# Fitting a helical minibinder to a YueH family protein

How can a small protein grip a surface that mixes oily side chains with polar and charged ones? Nonpolar groups need close packing, while polar groups that give up water need new partners. A site on a YueH family protein from Bacillales poses both demands.

Target sequence: MDTCHRRVRIPGDGSHAEVYLHVTPDKKMIVSIPGIHWSAQFNRNTDLTTQTEHLKFSLQFHLFEGNTDELVFAITNLASKYF

Starting binder, 94 residues: SRAAARLSRRLDNFADNLTSYLRTLRNAGAPREFIDRVEELQRELEALMAEFSRVVRNASADELEARLRAIYRRLKSIAASMQSVVNEVDAANQ

Co-folded model of the target and the binder:
Amino acid sequence: MDTCHRRVRIPGDGSHAEVYLHVTPDKKMIVSIPGIHWSAQFNRNTDLTTQTEHLKFSLQFHLFEGNTDELVFAITNLASKYF
Amino acid sequence: SRAAARLSRRLDNFADNLTSYLRTLRNAGAPREFIDRVEELQRELEALMAEFSRVVRNASADELEARLRAIYRRLKSIAASMQSVVNEVDAANQ
């Protein structure tokens, strides 16, 4: 099982939070950001546009107050780089 | 009050995001049951925003914080329901 974590800037408040990524045996990507009490799951075989849209709406309906586009971009970049 | 202003922005942002998501579902030809669920949640949000307006106009200073906290709890419930829809739609596309 591949895992990765990295500190990512939280847009809007200038702090950093730990972003955890891992791939499950059934080919799902799980992203977790405990500092904002949020996690999401997506199929790592879908295209980038699909991944971006899913993460965007998941964060928006989590009442995330920061810059959603910037955070989603950071997450998808990490996923692409390490998986 | 600062609490009321913050909650107003959260409600407005959520309404905009919900409208954007519904348009996305319609444009993608999502199954009718998902569209129906989101439309129902949109009606619930509209009712909540109307209650927010009444609270801001009418609540006494002693009641305001409790009433705003109750409205925020209802917003969190709608948000959790929307997250379930987002996850179910994603699962259906696989």

Helices 1 and 3 of the binder face the target's helical H54, F57, S58, Q60, F61 and L63, and the loop that follows with F64 and E65. Every replacement is made in the binder and compared with the baseline, the best design so far. All structures and changes in binding here come from prediction, not experiment.

## Trial 1: Y21->A, Q83->V

Problem: Y21 in helix 1 packs on target F57 and F61. Q83 in helix 3 hydrogen-bonds to the backbone of target S58 and touches F61 and H62. What follows from alanine and valine?

Solution: A large predicted loss, with no reliable pose. Removing a ring and a hydrogen-bonding amide could each hurt, and the pair cannot be separated.

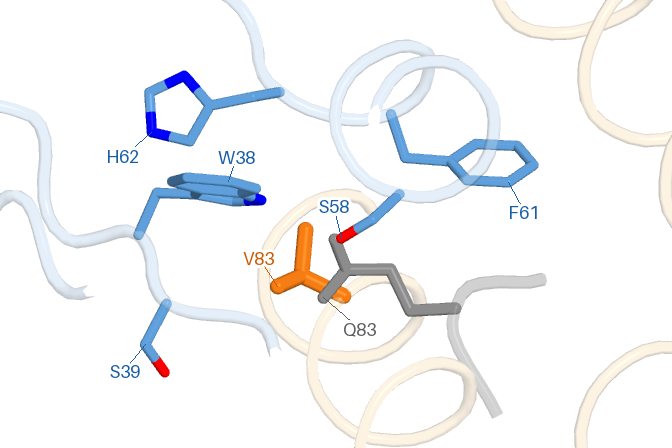
Q83->V near target S58, F61 and H62, with the old side chain gray, the new one orange and target residues blue. Here and below, any dashes link polar atoms that lie close in one sampled model; a bond that most other predictions lack is treated as absent in the text.

## Trial 2: N17->A, Y21->W, Y72->R, Q83->D

Problem: N17 in helix 1 hydrogen-bonds to target Q60, and Y72 in helix 3 rests on target L63. What if both change along with Y21 and Q83?

Solution: The variant scores far below the baseline, and its pose shifts. R72 forms a salt bridge with target E65 and D83 bonds to H62, but W21 holds only F57, and R6 loses its salt bridge. No single replacement can be blamed.

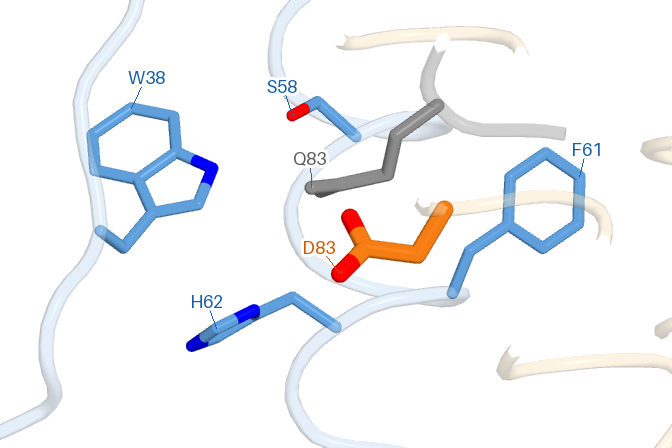
Q83->D beside target S58, F61 and H62.

## Trial 3: N17->Y

Problem: N17 both packs against and bonds to target Q60. How does an aromatic ring fare here?

Solution: The predicted loss is large, and no convincing complex emerges. Tyrosine probably needs more room than this position offers.

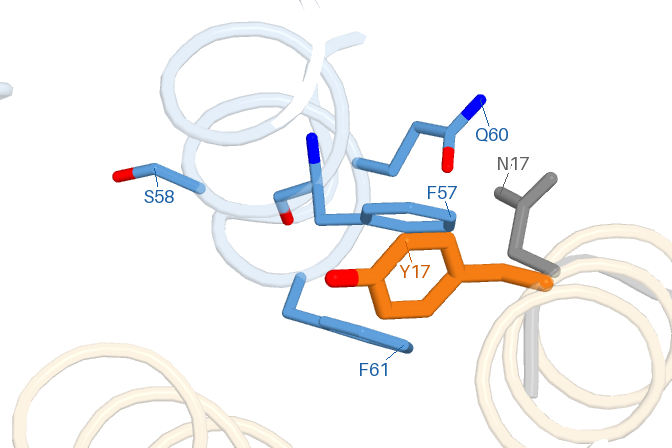
N17->Y laid onto the earlier design's pose, with target F57, Q60 and F61.

## Trial 4: R6->Y

Problem: R6 in helix 1 makes a salt bridge with target E65. What happens without its charge?

Solution: Predicted binding is about level, so R6 stays. Y6 packs on E65 and hydrogen-bonds to it, which may compensate for the lost ion pair.

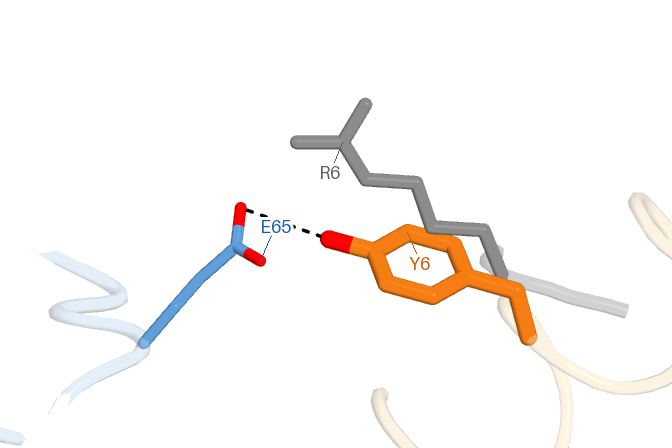
R6->Y next to target E65.

## Trial 5: L75->I

Problem: L75 in helix 3 packs on target L63. What does its isomer do?

Solution: It scores far below the baseline. I75 meets target F64 instead, binder F14 and A79 leave L63, and Q83 loses its bond to the S58 backbone. Branching next to the backbone may disturb the packing, even at equal size.

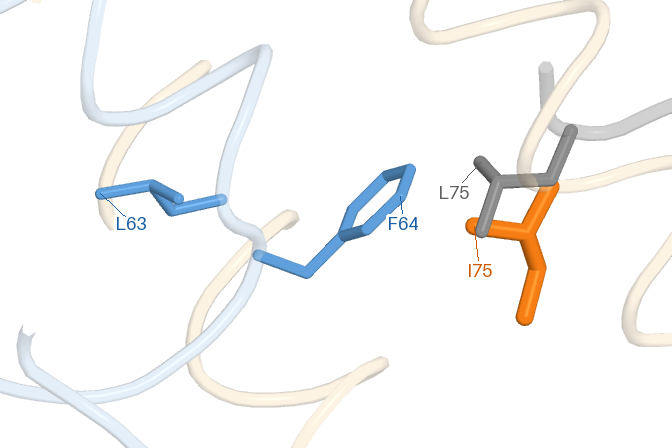
L75->I with target L63 and F64.

## Trial 6: F14->P, N17->K, L18->V, D90->S

Problem: In helix 1, F14 covers target F61 and L63, N17 bonds to Q60, and L18 grazes F61. D90 in helix 3 touches target H54. How does this set fare?

Solution: The result is a large predicted loss, without a dependable pose. Proline is a natural suspect because it breaks helical hydrogen bonding, but the others may contribute.

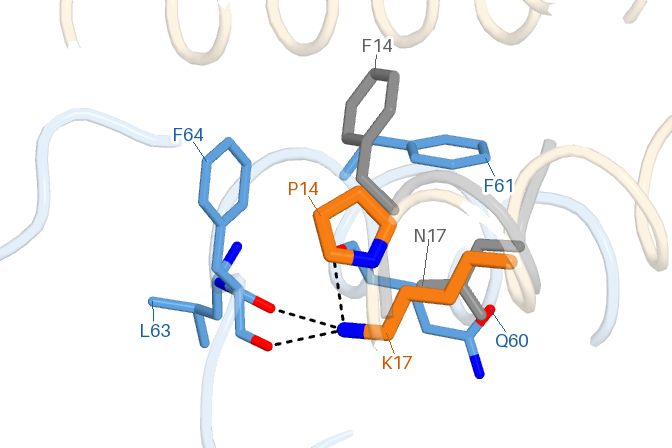
N17->K and F14->P near target Q60, F61, L63 and F64.

## Trial 7: N17->A

Problem: Alanine cannot make N17's hydrogen bond to target Q60. What does this replacement do alone?

Solution: It brings a predicted gain and becomes the baseline. A17 packs on target Q60 and F61, binder S20 reaches F57 as T24 slips off it, and Q83 gains a bond to S58. A small, helix-favoring residue probably lets the surfaces settle together, consistent with tyrosine's result.

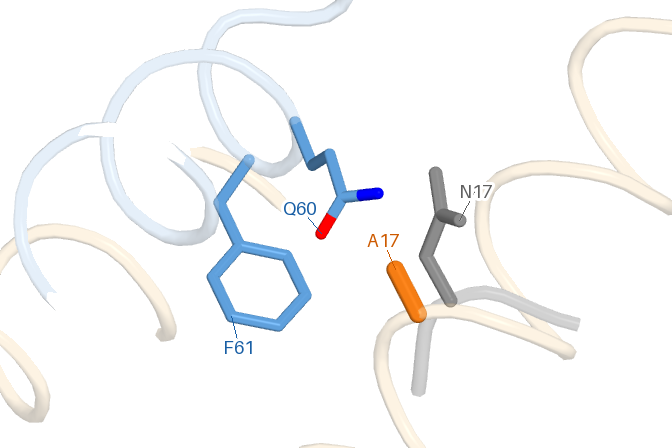
N17->A against target Q60 and F61.

## Trial 8: Y21->D

Problem: Y21 lies against target F57 and F61. What comes of a short acidic side chain?

Solution: The design falls far below the baseline, and its placement is uncertain. Aspartate likely gives up ring packing while putting a water-seeking charge against nonpolar surface.

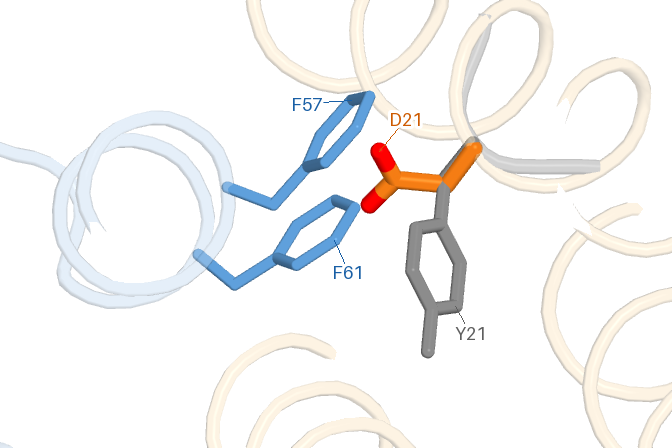
Y21->D laid onto the earlier design's pose, with target F57 and F61.

## Trial 9: L18->Y

Problem: L18 only brushes target F61. What difference does a larger residue make?

Solution: There is little predicted change, and L18 is kept. Y18 also just brushes F61, although binder T24 regains target F57. Position 18 seems peripheral.

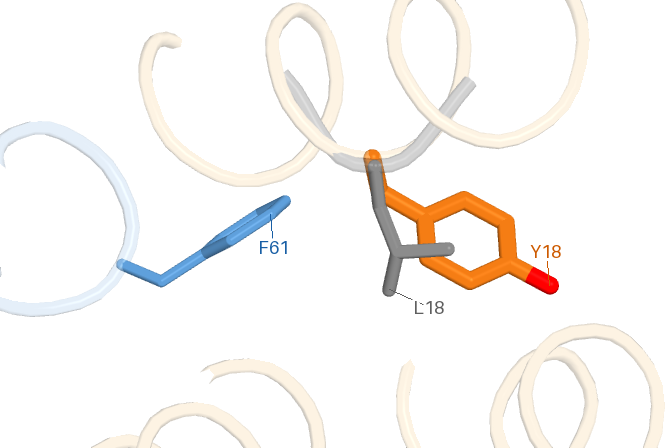
L18->Y near target F61.

## Trial 10: L18->E, S20->A, M49->K, V86->L

Problem: L18 grazes target F61, S20 touches F57, and V86 in helix 3 packs on F61. M49 in helix 2 has no lasting target contact. What is their combined effect?

Solution: The variant scores above the baseline, and all four are carried forward. L86 reaches target H54, F57 and S58, and A20 keeps F57, while A17 loses F61. E18 stays marginal and K49 remains off the interface. Leucine's longer reach is a plausible cause, but it is not isolated.

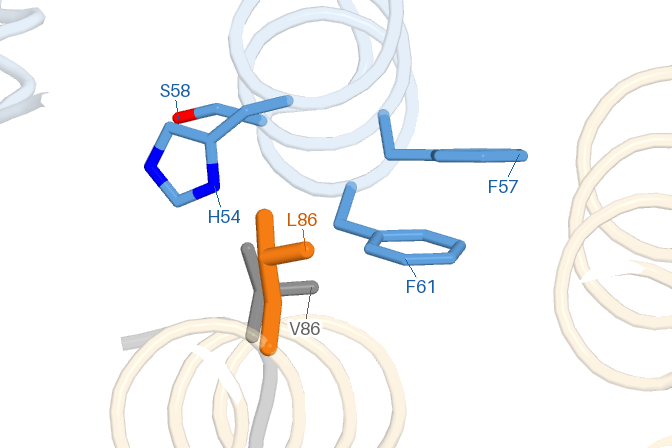
V86->L among target H54, F57, S58 and F61.

## Trial 11: T24->L, L86->Y

Problem: T24 in helix 1 skims target E53 and F57, while L86 packs on H54, F57 and S58. What if both grow?

Solution: A large loss is predicted. L24 packs on target F57, and Y86 hydrogen-bonds to H54 and contacts F57 and F61, while Q83 stops packing on S58. Crowding is possible, but these contacts do not explain the drop.

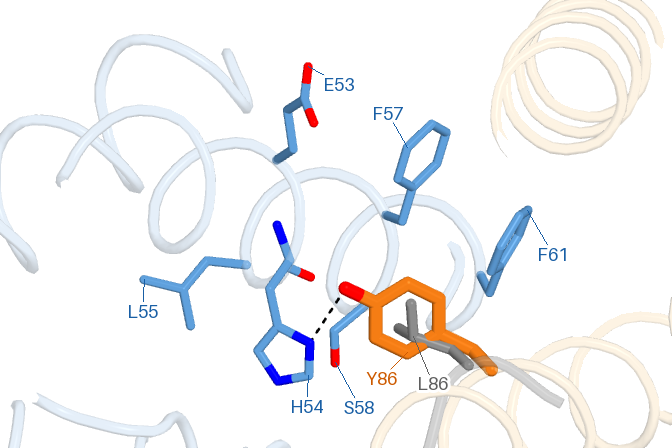
L86->Y with target H54, F57, S58 and F61.

## Trial 12: A79->V, L86->Y

Problem: A79 in helix 3 touches target L63, and L86 sits against H54, F57 and S58. How do valine and tyrosine fare together?

Solution: They score far below the baseline, with no trustworthy pose. Tyrosine at 86 recurs in another large predicted loss, suggesting excess bulk, though it is never tried alone.

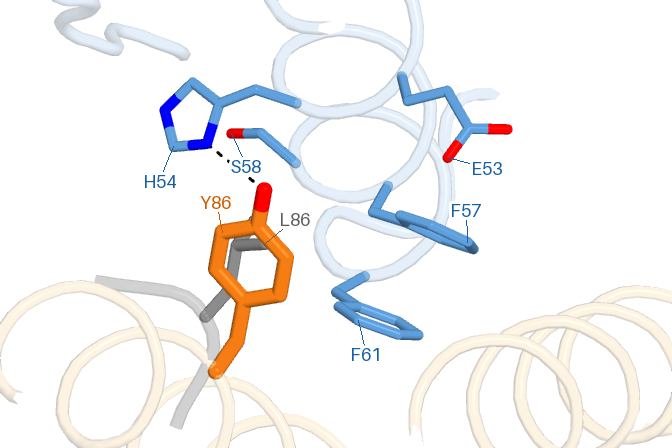
L86->Y near target E53, H54, F57 and F61.

## Trial 13: N13->K

Problem: N13 in helix 1 has no persistent target contact. What does a long, positive side chain do?

Solution: The prediction is essentially unchanged, and N13 remains. K13 only skims target F64 and E65, so it probably stays mostly in water.

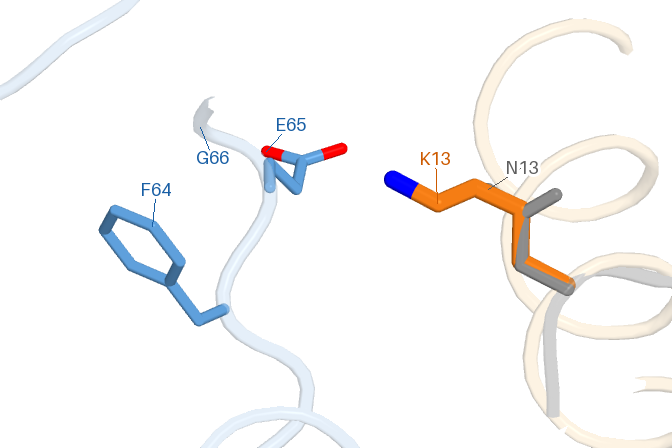
K13 from N13->K beside target F64, E65 and G66.

## Trial 14: F14->V, Y21->L, T24->I, L86->M

Problem: F14 covers target F61 and L63, Y21 covers F57 and F61, T24 skims E53 and F57, and L86 meets H54, F57 and S58. What happens with nonaromatic, nonpolar replacements throughout?

Solution: This gives a predicted loss. L21 and M86 keep the same partners and I24 packs on target F57, but V14 and A79 both lose L63. The smaller residues at 14 and 21 may cover the target less fully, though neither is isolated.

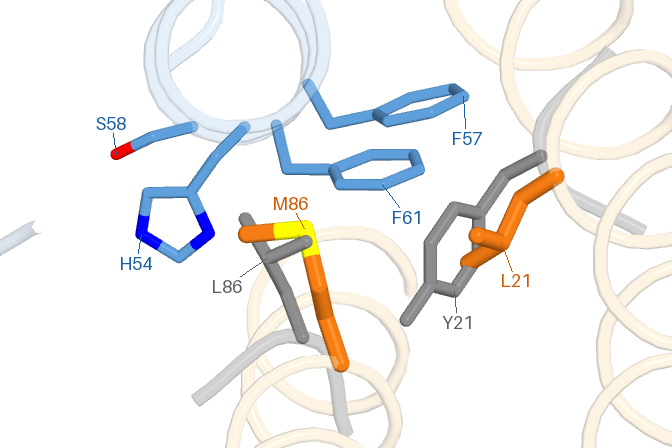
L86->M and Y21->L around target H54, F57, S58 and F61.

## Trial 15: F14->L, A79->G

Problem: F14 packs on target F61 and L63, and A79 on L63. What if both shrink?

Solution: The pair yields a predicted gain and forms the new baseline. L14 packs on target F61 and F64, G79 lightly touches both, A17 regains F61, and Y72 leaves L63. Trimming may make room for F64 between the binder's helices, but the credit belongs to the pair.

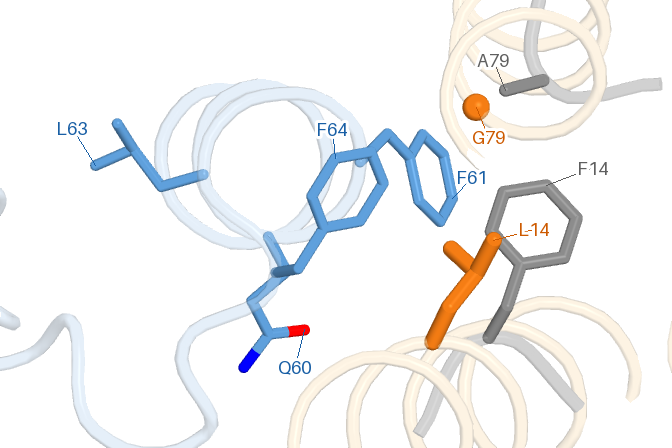
F14->L and A79->G with target F61, L63 and F64.

## Trial 16: Y21->S, L75->I, K76->N, G79->P

Problem: Y21 packs on target F57 and F61. In helix 3, L75 and K76 pack on target F64, while G79 grazes F61 and F64. What do these replacements bring?

Solution: They bring a large predicted loss and no credible pose. Serine removes a ring, proline can kink a helix, and L75->I has already scored poorly alone, so several causes are plausible.

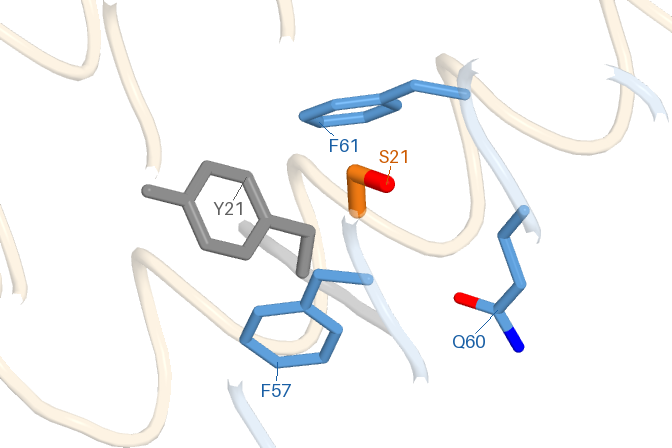
Y21->S near target F57, Q60 and F61.

## Trial 17: L14->I, A20->G, L75->E, Q83->K

Problem: L14 packs on target F61 and F64, A20 on F57, and L75 on F64, while Q83 bonds to S58. How does this combination compare?

Solution: It lands far below the baseline, in a shifted pose. I14 moves to target Q60 and F61, E75 meets F61, G20 barely reaches E53, and K83 no longer bonds to S58. R10 gains bonds to the target backbone, but A17 and Y21 lose packing. A charge beside the target's rings may contribute, though nothing is isolated.

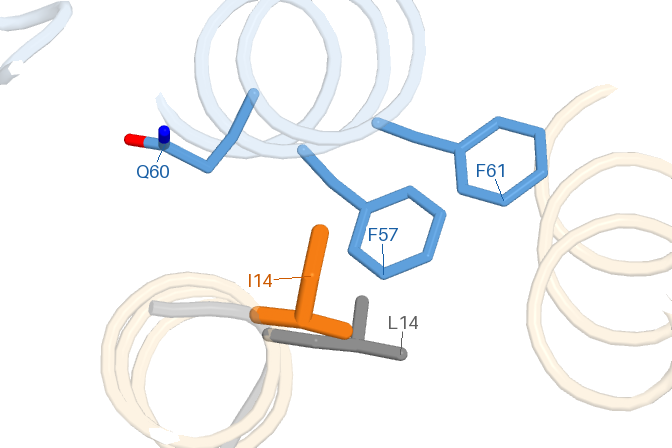
L14->I with target F57, Q60 and F61, showing the old binder laid onto the new pose.

## The resulting design

The best design comes from trial 15 and carries F14->L, N17->A, L18->E, S20->A, M49->K, A79->G and V86->L. It scores far above the start, with a confidently predicted interface.

Final sequence: SRAAARLSRRLDNLADAETAYLRTLRNAGAPREFIDRVEELQRELEALKAEFSRVVRNASADELEARLRAIYRRLKSIGASMQSVLNEVDAANQ

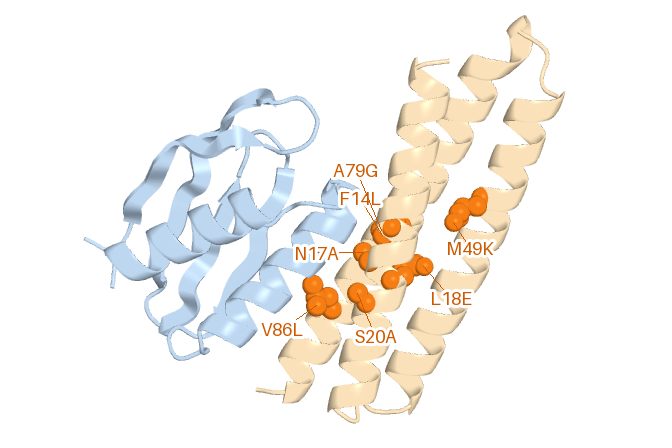
The whole final complex, with the target pale blue, the binder pale orange and side chains that differ from the start as orange spheres.

## What this target wants

The predictions favor close, mostly nonpolar packing around target F57, F61 and F64. On binder helix 1, they favor tyrosine at 21 against F57 and F61, alanine at 17 against Q60 and F61, and leucine at 14 against F61 and F64. Small A20 and T24 also touch F57.

On helix 3, the favored design places Y72, L75 and K76 around target F64, M82 on F61, and L86 across H54, F57, S58 and F61. Q83 supplies a hydrogen bond to S58, and glycine at 79 appears to leave room. Support for L14, A20, G79 and L86 comes from combined replacements. Binder positions 6, 13 and 18 tolerate the alternatives tried there alone.

The predictions most clearly disfavor tyrosine at 17, aspartate at 21 and isoleucine at 75. Less directly, they argue against tyrosine at 86 and proline within the contacting helices. Throughout, they appear to reward a snug fit more than added bulk or extra polar bonds.